The site considered here, on the Clp protease adaptor ClpS from a Bacteroidota bacterium, poses a mixed chemical problem. Its helices and loops set aromatic rings beside acidic side chains, so a binder has to cover nonpolar surface while accommodating the charged and hydrogen-bonding groups around it. The binder is a nanobody of 125 residues. Every verdict on binding below comes from assessing the interface in a predicted structure, so structures and outcomes alike are computed rather than measured.

Target sequence: MNADYINNPKMDEASSKRGGLNKFLILHNDDFHTFDYVVDALVEVCNHDSAQAEQCAYIAHYKGKCDIKKGRFDKLNVMKQELLEKELIVTIE

Starting nanobody: QVQLVESGGGSVQAGGSLRLSCAASGRVRRFLYMAWFRQAPGKERENVAVIDWFTGGPYYAESVKGRFTISRDNAKNTVYLQMNSLKPEDTAVYYCAASTAWGSDGRRLSDYQYWGQGTQVTVSS

Computed backbone of the complex, before any changes:
């Protein structure tokens, strides 16, 4: 396991912690937007298919929030800024 | 381009039963709630029953709890209101409504974007 990344210093640190480098883009619900608006925003910005976007929007509706994307901060931050421009409430955690 | 069409209204004696139907067409997969509202002459429109479109969980106004049952036929995209033990005070125009209001609980008039034309229910003593 660890030997796969010996020649990559960043991966050495990551492989000792396995999965610790990833962040989550979190969608929080609000009582302002329609379900259609939210679903369409997720399809456009996060490249979710319609079913994934609907599932995320449903989870946020019922649970208050949903992890909508996992990845590196810089990639998630681009998506976050685009969703913020659509007036959605999003965080990276 | 959502359309809601109610049916099943009419006149009945107190203690009787009626079953209202609301057929939905269009982008029905994007609904969060469907509901029945009613409006008696000179009164404000009030919530009667709500069904959560995804979970099927119902909510009822206190004045109809135990007498009315809301249900859904997923295959026909139709919502029903079974009204039993009807009273003269149940006399009203009954409206079917659908909500796409994300983050809401579906109980407020303002949560609903789509409305049917209404069907008259008259309960005589």
């Amino acid at each position: 396991m660890n030997a796969d990344y010996i020649n990559n210093p960043k991966m050495d640190e990551a492989s000792s912690k396995r999965g610790g480098l990833n962040k989550f883009l979190i969608l929080h619900n609000d009582d302002f937007h329609t379900f259609d608006y939210v679903v369409d925003a997720l399809v456009e910005v996060c490249n979710h298919d319609s079913a994934q976007a609907e599932q995320c929007a449903y989870i946020a509706h019922y649970k208050g929030k949903c992890d909508i994307k996992k990845g590196r901060f810089d990639k998630l931050n681009v998506m976050k800024q685009e969703l913020l421009e659509k007036e959605l409430i999003v965080t990276i955690e | 381009q959502v359309q809601l069409v109610e049916s099943g209204g009419g006149s009945v004696q107190a203690g009787g039963s009626l079953r209202l139907s609301c057929a939905a067409s269009g982008r029905v997969r994007r609904f969060l709630y469907m509901a029945w509202f009613r409006q008696a002459p000179g009164k404000e429109r009030e919530n009667v029953a709500v069904i959560d479109w995804f979970t099927g969980g119902p909510y009822y106004a206190e004045s109809v709890k135990g007498r009315f049952t809301i249900s859904r036929d997923n295959a026909k995209n139709t919502v029903y209101l079974q009204m039993n033990s009807l009273k003269p005070e149940d006399t009203a125009v009954y409206y079917c409504a659908a909500s796409t209001a994300w983050g809401s609980d579906g109980r407020r008039l303002s949560d609903y974007q789509y409305w049917g034309q209404g069907t008259q229910v008259t309960v005589s003593s």

Positions are numbered sequentially along each chain, without an antibody scheme. In the starting model, CDR1 meets the target through R30, L32 and Y33, CDR2 through F54, and CDR3 through T100, W102 and G103. Each trial alters the current lead, which is replaced only when a variant does better.

When Y to D at position 33 is introduced, the predicted complex is weaker. The CDR1 tyrosine lies against target H61 and hydrogen-bonds to it, whereas the aspartate variant cannot be placed reliably. The lost contact need not be the cause, since a carboxylate here may itself be unwelcome near an acidic surface.

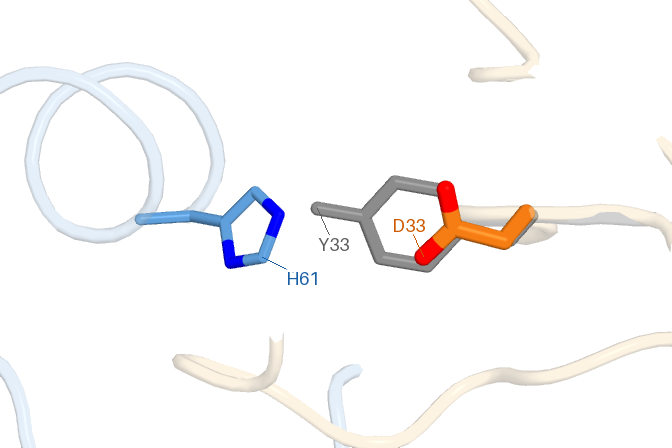
Y to D at position 33 beside target H61, with the old side chain gray, the new one orange and the target blue. These views use one predicted model apiece and draw its polar contacts as dashes; a bond that most other predictions lack is treated as absent in the text.

R to D at position 29 is likely a wash. This CDR1 arginine only grazes target F35, which suggests it has little to lose. The variant has no dependable pose to confirm that reading, and the arginine stays.

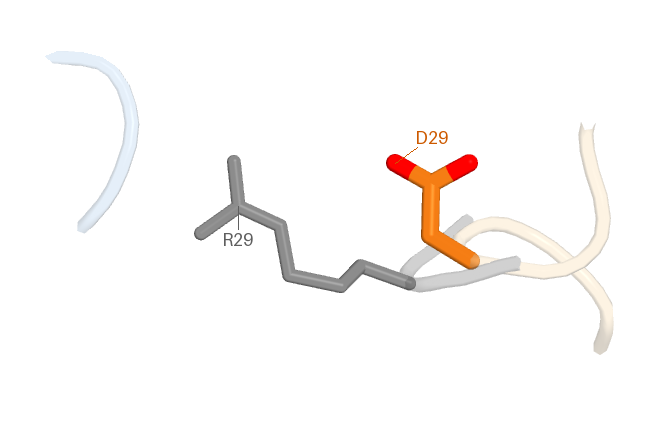
R to D at position 29, with no target residue close enough to be drawn.

Next to the current lead, the variant with W to H at position 102 is predicted to bind worse. This CDR3 tryptophan nestles among target L27, N29, D30, H33, T34, F35, V38, A60 and H61. It also hydrogen-bonds to the backbone of target A57, while its own backbone pairs with that of target H33. The variant's placement is uncertain, but the smaller, more polar histidine probably cannot fill the same space.

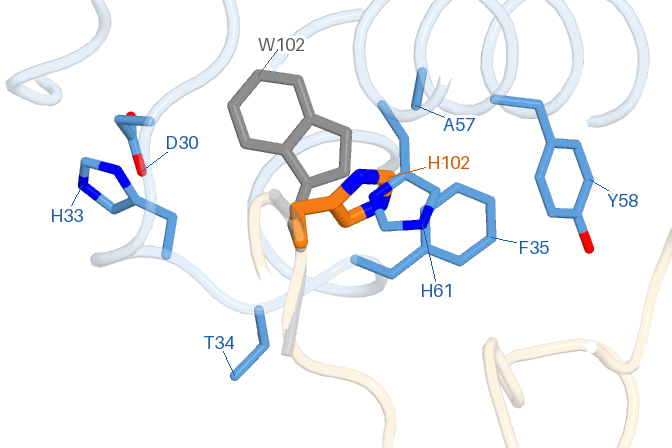
W to H at position 102, laid onto the earlier design's pose, among target residues including H33, F35, A57 and H61.

Once Y to P at position 33 is in place, the nanobody is expected to bind more loosely. No reliable pose shows what replaces the tyrosine's contact with target H61. Proline restricts the backbone and lacks an amide hydrogen, so it may distort this end of CDR1.

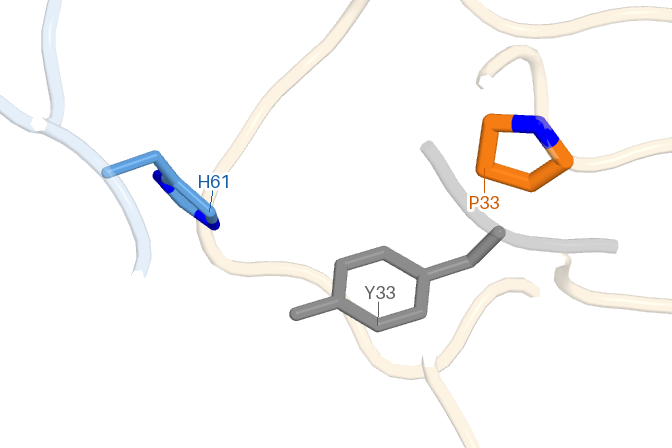
Y to P at position 33, shown with target H61.

With A to L at position 101, the predicted affinity rises. The CDR3 alanine scarcely reaches target H33 and H61, while leucine rests against the ring of target F32. The added nonpolar contact plausibly outweighs the loss of packing between binder W102 and target H33. This variant becomes the current lead.

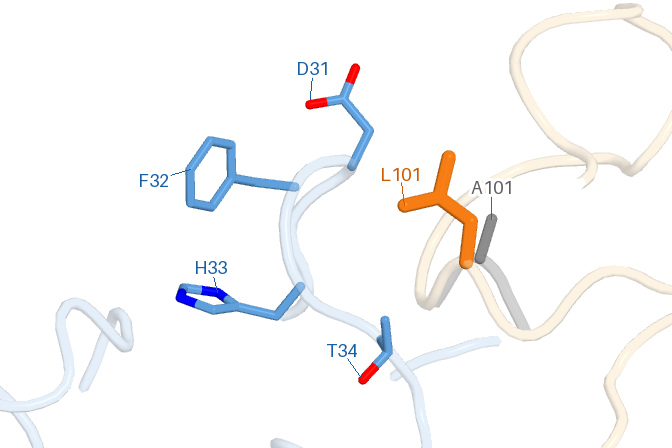
A to L at position 101, alongside target D31, F32, H33 and T34.

When L to F at position 32 is introduced, the modelled complex is weaker. Both side chains at this CDR1 position touch target F35, Y58 and H61, but the surroundings shift. Binder R29, T100 and W102 gain contacts, while packing disappears between binder D52 and target Y62, binder L101 and target F32, and binder W102 and target H61. The rigid ring may be nudging the nanobody into a poorer fit.

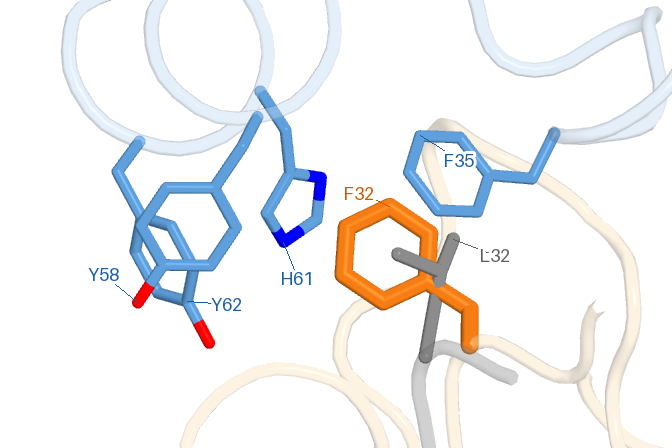
L to F at position 32, facing target F35, Y58, H61 and Y62.

Combining L to M at position 32 with D to Y at position 52 is likely a large setback. In the current lead, the leucine sits among the target's rings, and the CDR2 aspartate touches and hydrogen-bonds to target Y62. The variant yields no trustworthy pose, and the damage cannot be assigned to either change alone.

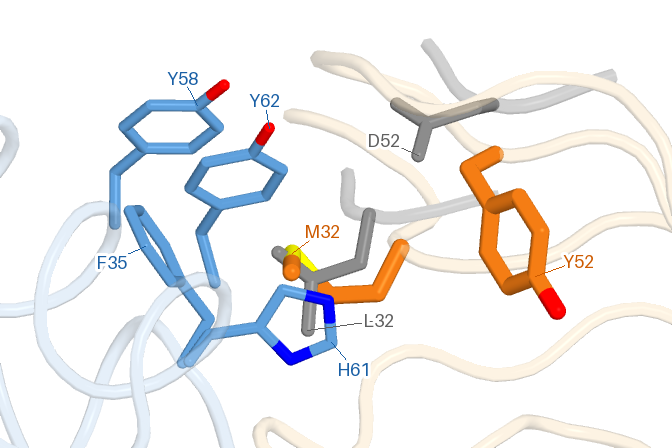
L to M at position 32 and D to Y at position 52, with target F35, Y58, H61 and Y62.

Next to the current lead, the variant with D to A at position 52 and L to I at position 101 is predicted to bind far worse. Alanine cannot supply the side-chain hydrogen bond to target Y62, and isoleucine, branched nearer the backbone, may meet target F32 less well than leucine. Either could matter, and the pose is too uncertain to separate them.

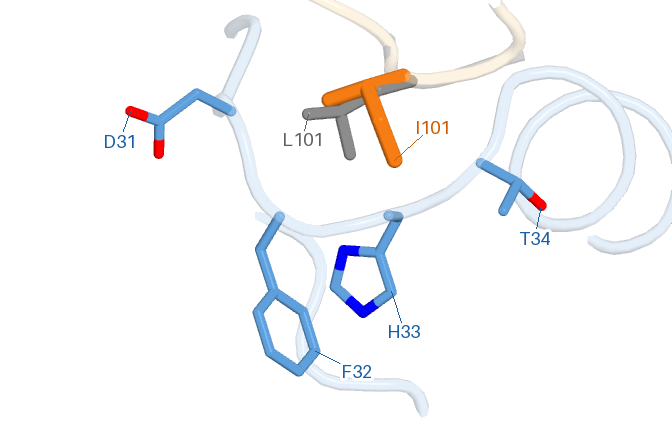
L to I at position 101, near target D31, F32, H33 and T34.

Once L to V at position 32 is made, the nanobody is expected to hold the target more loosely. The variant has no settled pose, but valine may be too short to span target F35, Y58 and H61. Since phenylalanine also does worse, the position appears to prefer the size and shape of leucine, which is kept.

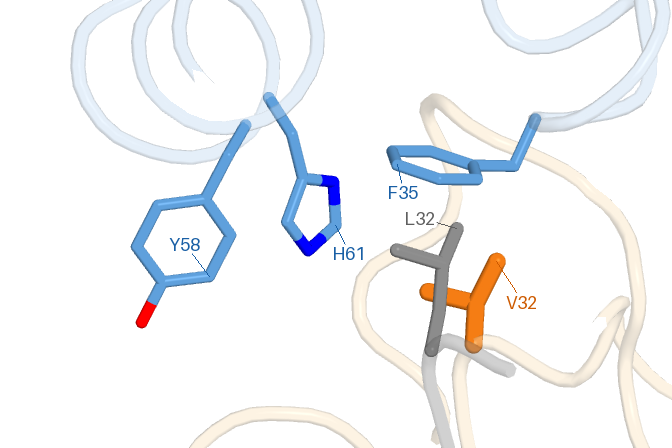
L to V at position 32, opposite target F35, Y58 and H61.

With R to E at position 30, the computed affinity stays about where it was. The CDR1 arginine forms salt bridges with target D36 and E54, whereas glutamate puts a like charge beside D36. Binder R27 picks up a salt bridge to that same aspartate, which may compensate. The bridges from position 30 seem dispensable, though the change is not carried forward.

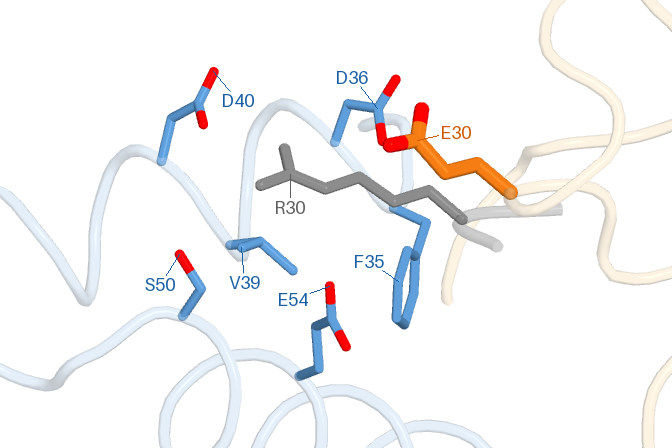
R to E at position 30, with target residues including F35, D36, D40 and E54.

When R to H at position 27 is introduced, the predicted complex is essentially no different. Neither residue keeps a steady contact with the target from this CDR1 position, so there is presumably little to gain or lose. The current lead stands.

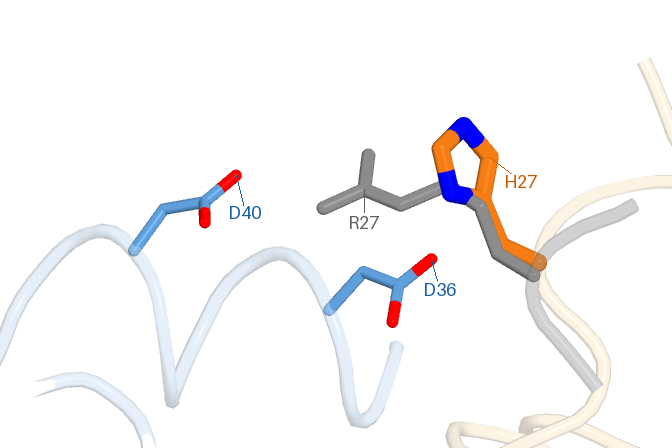
R to H at position 27, shown with target D36 and D40.

T to L at position 55 is likely an improvement. Both side chains lie against target Y62 from CDR2, so the partner is unchanged. The larger, wholly nonpolar leucine probably covers the aromatic ring better than threonine does. It joins L101 in the current lead.

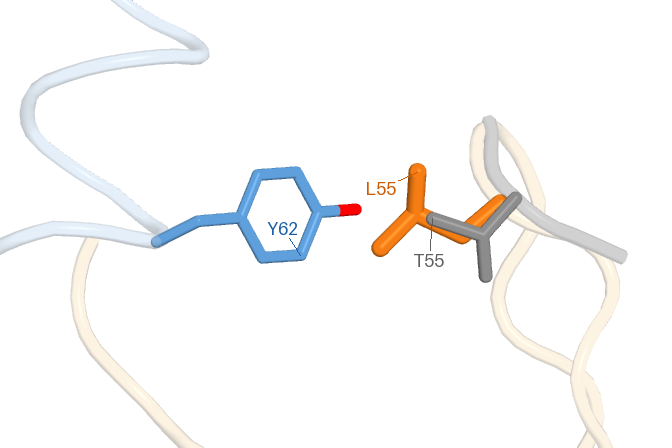
T to L at position 55, beside target Y62.

Next to the current lead, the variant with R to Y at position 29 and G to Y at position 103 is predicted to bind far worse. The arginine only brushes target D36, while the CDR3 glycine hydrogen-bonds through its backbone to target H61. Crowding next to binder W102 is a plausible cause, but paired changes and an unreliable pose leave that open.

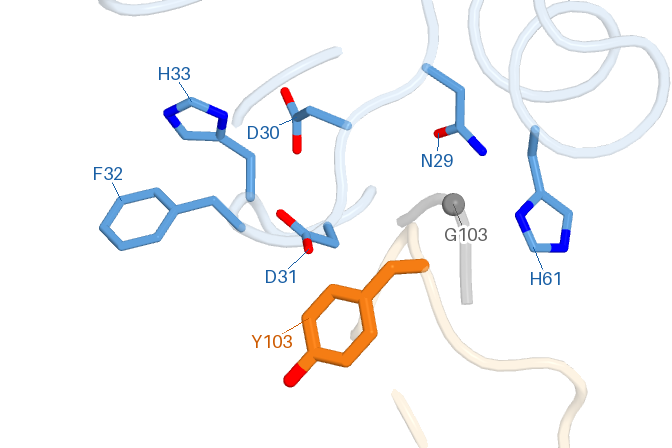
G to Y at position 103, with target N29 through H33 and H61.

Once Y to N at position 33 is in place, the nanobody is expected to bind much as before. Asparagine gives up the contact with target H61, and binder D52 and L101 lose packing. In possible compensation, binder R29 and R30 engage target D36, and binder D52 hydrogen-bonds to target Y58. Tyrosine is retained but appears replaceable, which suggests that aspartate and proline bring penalties of their own.

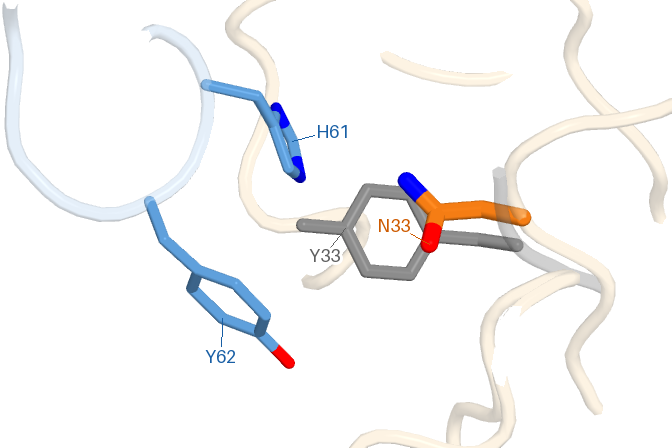
Y to N at position 33, near target H61 and Y62.

With D to S at position 52, the predicted affinity falls. Aspartate hydrogen-bonds to target Y62, whereas the shorter serine makes no lasting contact. Binder Y33 and L101 also lose packing, although binder R30 gains contacts, including a salt bridge to target D40. This isolated change suggests that the carboxylate helps seat CDR2.

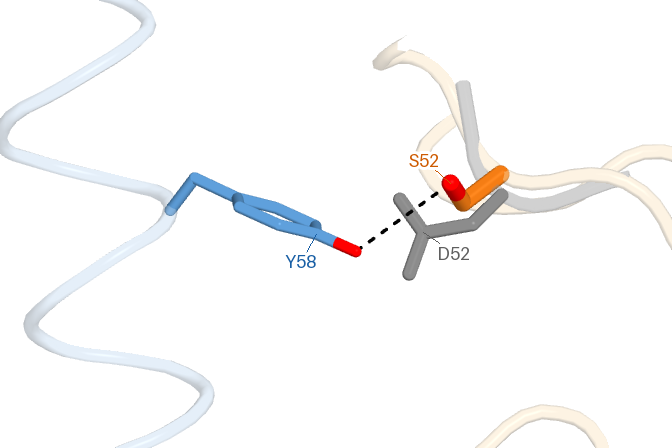
D to S at position 52, with the old binder laid onto the new pose and target Y58 drawn.

When G to L at position 103 is introduced, the modelled complex is far weaker. Leucine reaches target N29, D30 and D31, but the backbone hydrogen bond to target H61 disappears, as does packing by binder D52 and L101. New contacts from binder R30 do not make up the difference. A greasy side chain probably suits this polar loop poorly and displaces its CDR3 neighbours, so glycine stays.

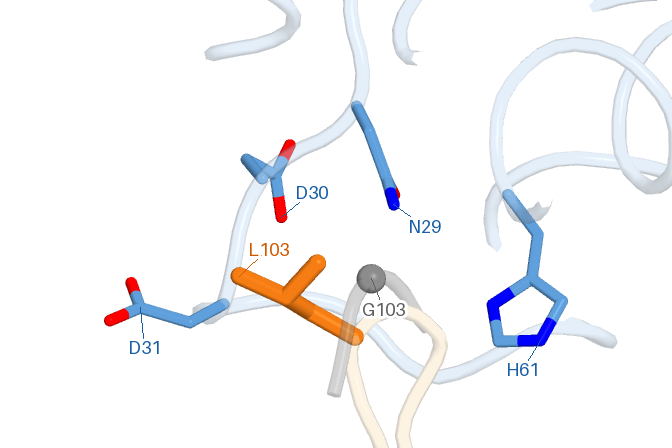
G to L at position 103, among target N29, D30, D31 and H61.

Pairing F to V at position 54 with T to A at position 100 is likely an improvement. In CDR2, valine keeps the contact with target Y58. In CDR3, alanine preserves the backbone hydrogen bond to target F35 and also settles against target T34, while binder R29 gains a salt bridge to target D36. Smaller side chains may allow a closer fit, though neither change can be credited alone. Both enter the current lead.

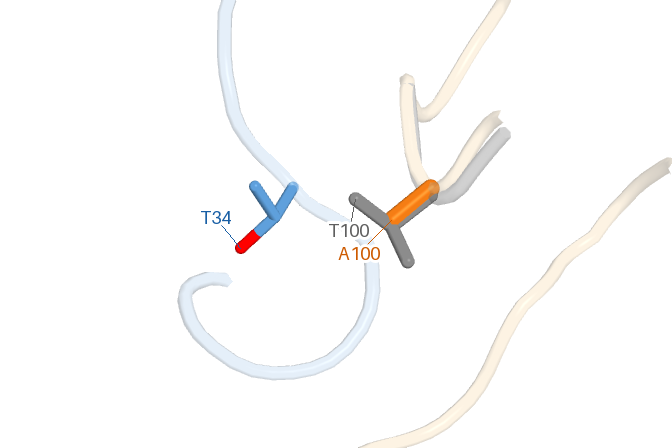
T to A at position 100, beside target T34.

Next to the current lead, the variant with R to G at position 30 is predicted to bind better. Arginine leans on target F35, forms a salt bridge with E54 and makes hydrogen bonds to D36 and Y58, whereas glycine merely skims target F35 and D36. Elsewhere, binder W102 gains packing against target A57, and binder R29 loses it against target D36. The contacts do not readily explain the gain, although a more flexible CDR1 might let the tryptophan seat better. The change is kept.

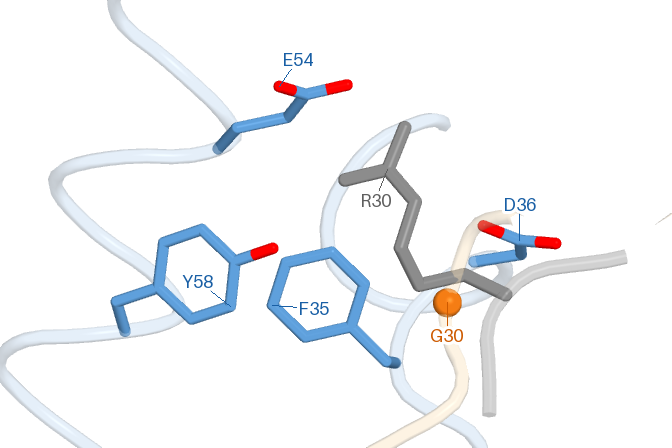
R to G at position 30, with target F35, D36, E54 and Y58.

The best design overall carries R to G at position 30, F to V at position 54, T to L at position 55, T to A at position 100 and A to L at position 101. It is predicted to bind far better than the starting nanobody, and its interface is modelled with confidence.

Final nanobody: QVQLVESGGGSVQAGGSLRLSCAASGRVRGFLYMAWFRQAPGKERENVAVIDWVLGGPYYAESVKGRFTISRDNAKNTVYLQMNSLKPEDTAVYYCAASALWGSDGRRLSDYQYWGQGTQVTVSS

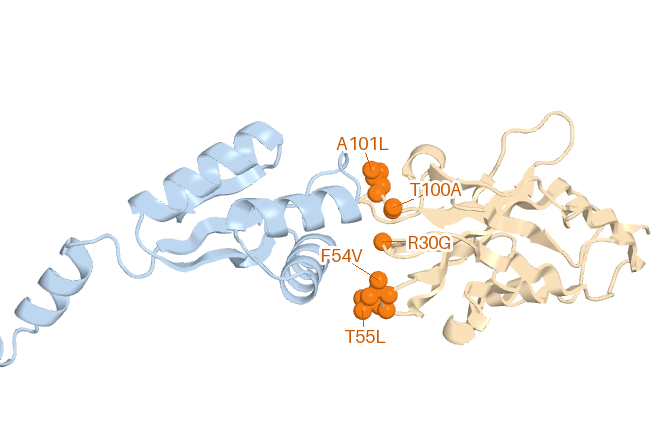
The whole final complex, with the target pale blue, the binder pale orange and the side chains that differ from the start as orange spheres.

For this target, the predictions favor a binder built around W102, with backbone hydrogen bonds from positions 100, 102 and 103 to target F35, H33 and H61. The tryptophan is best flanked by leucine at 101, covering target F32, and glycine at 103. Along the target's aromatic helix, they favor leucine at binder position 32 against Y58 and H61, and a hydrogen-bonding aspartate at 52 with a nonpolar leucine at 55 against Y62. Valine at 54 and alanine at 100 are favored as a pair.

Salt bridges from CDR1 seem to matter less than the acidic surface would suggest: positions 27 and 29 tolerate the single changes tried, and position 30 does best as glycine. Position 33 accepts tyrosine or asparagine. The predictions argue against aspartate or proline there, against phenylalanine or valine at 32, against giving up the aspartate at 52 or the tryptophan at 102, and strongly against bulk at 103.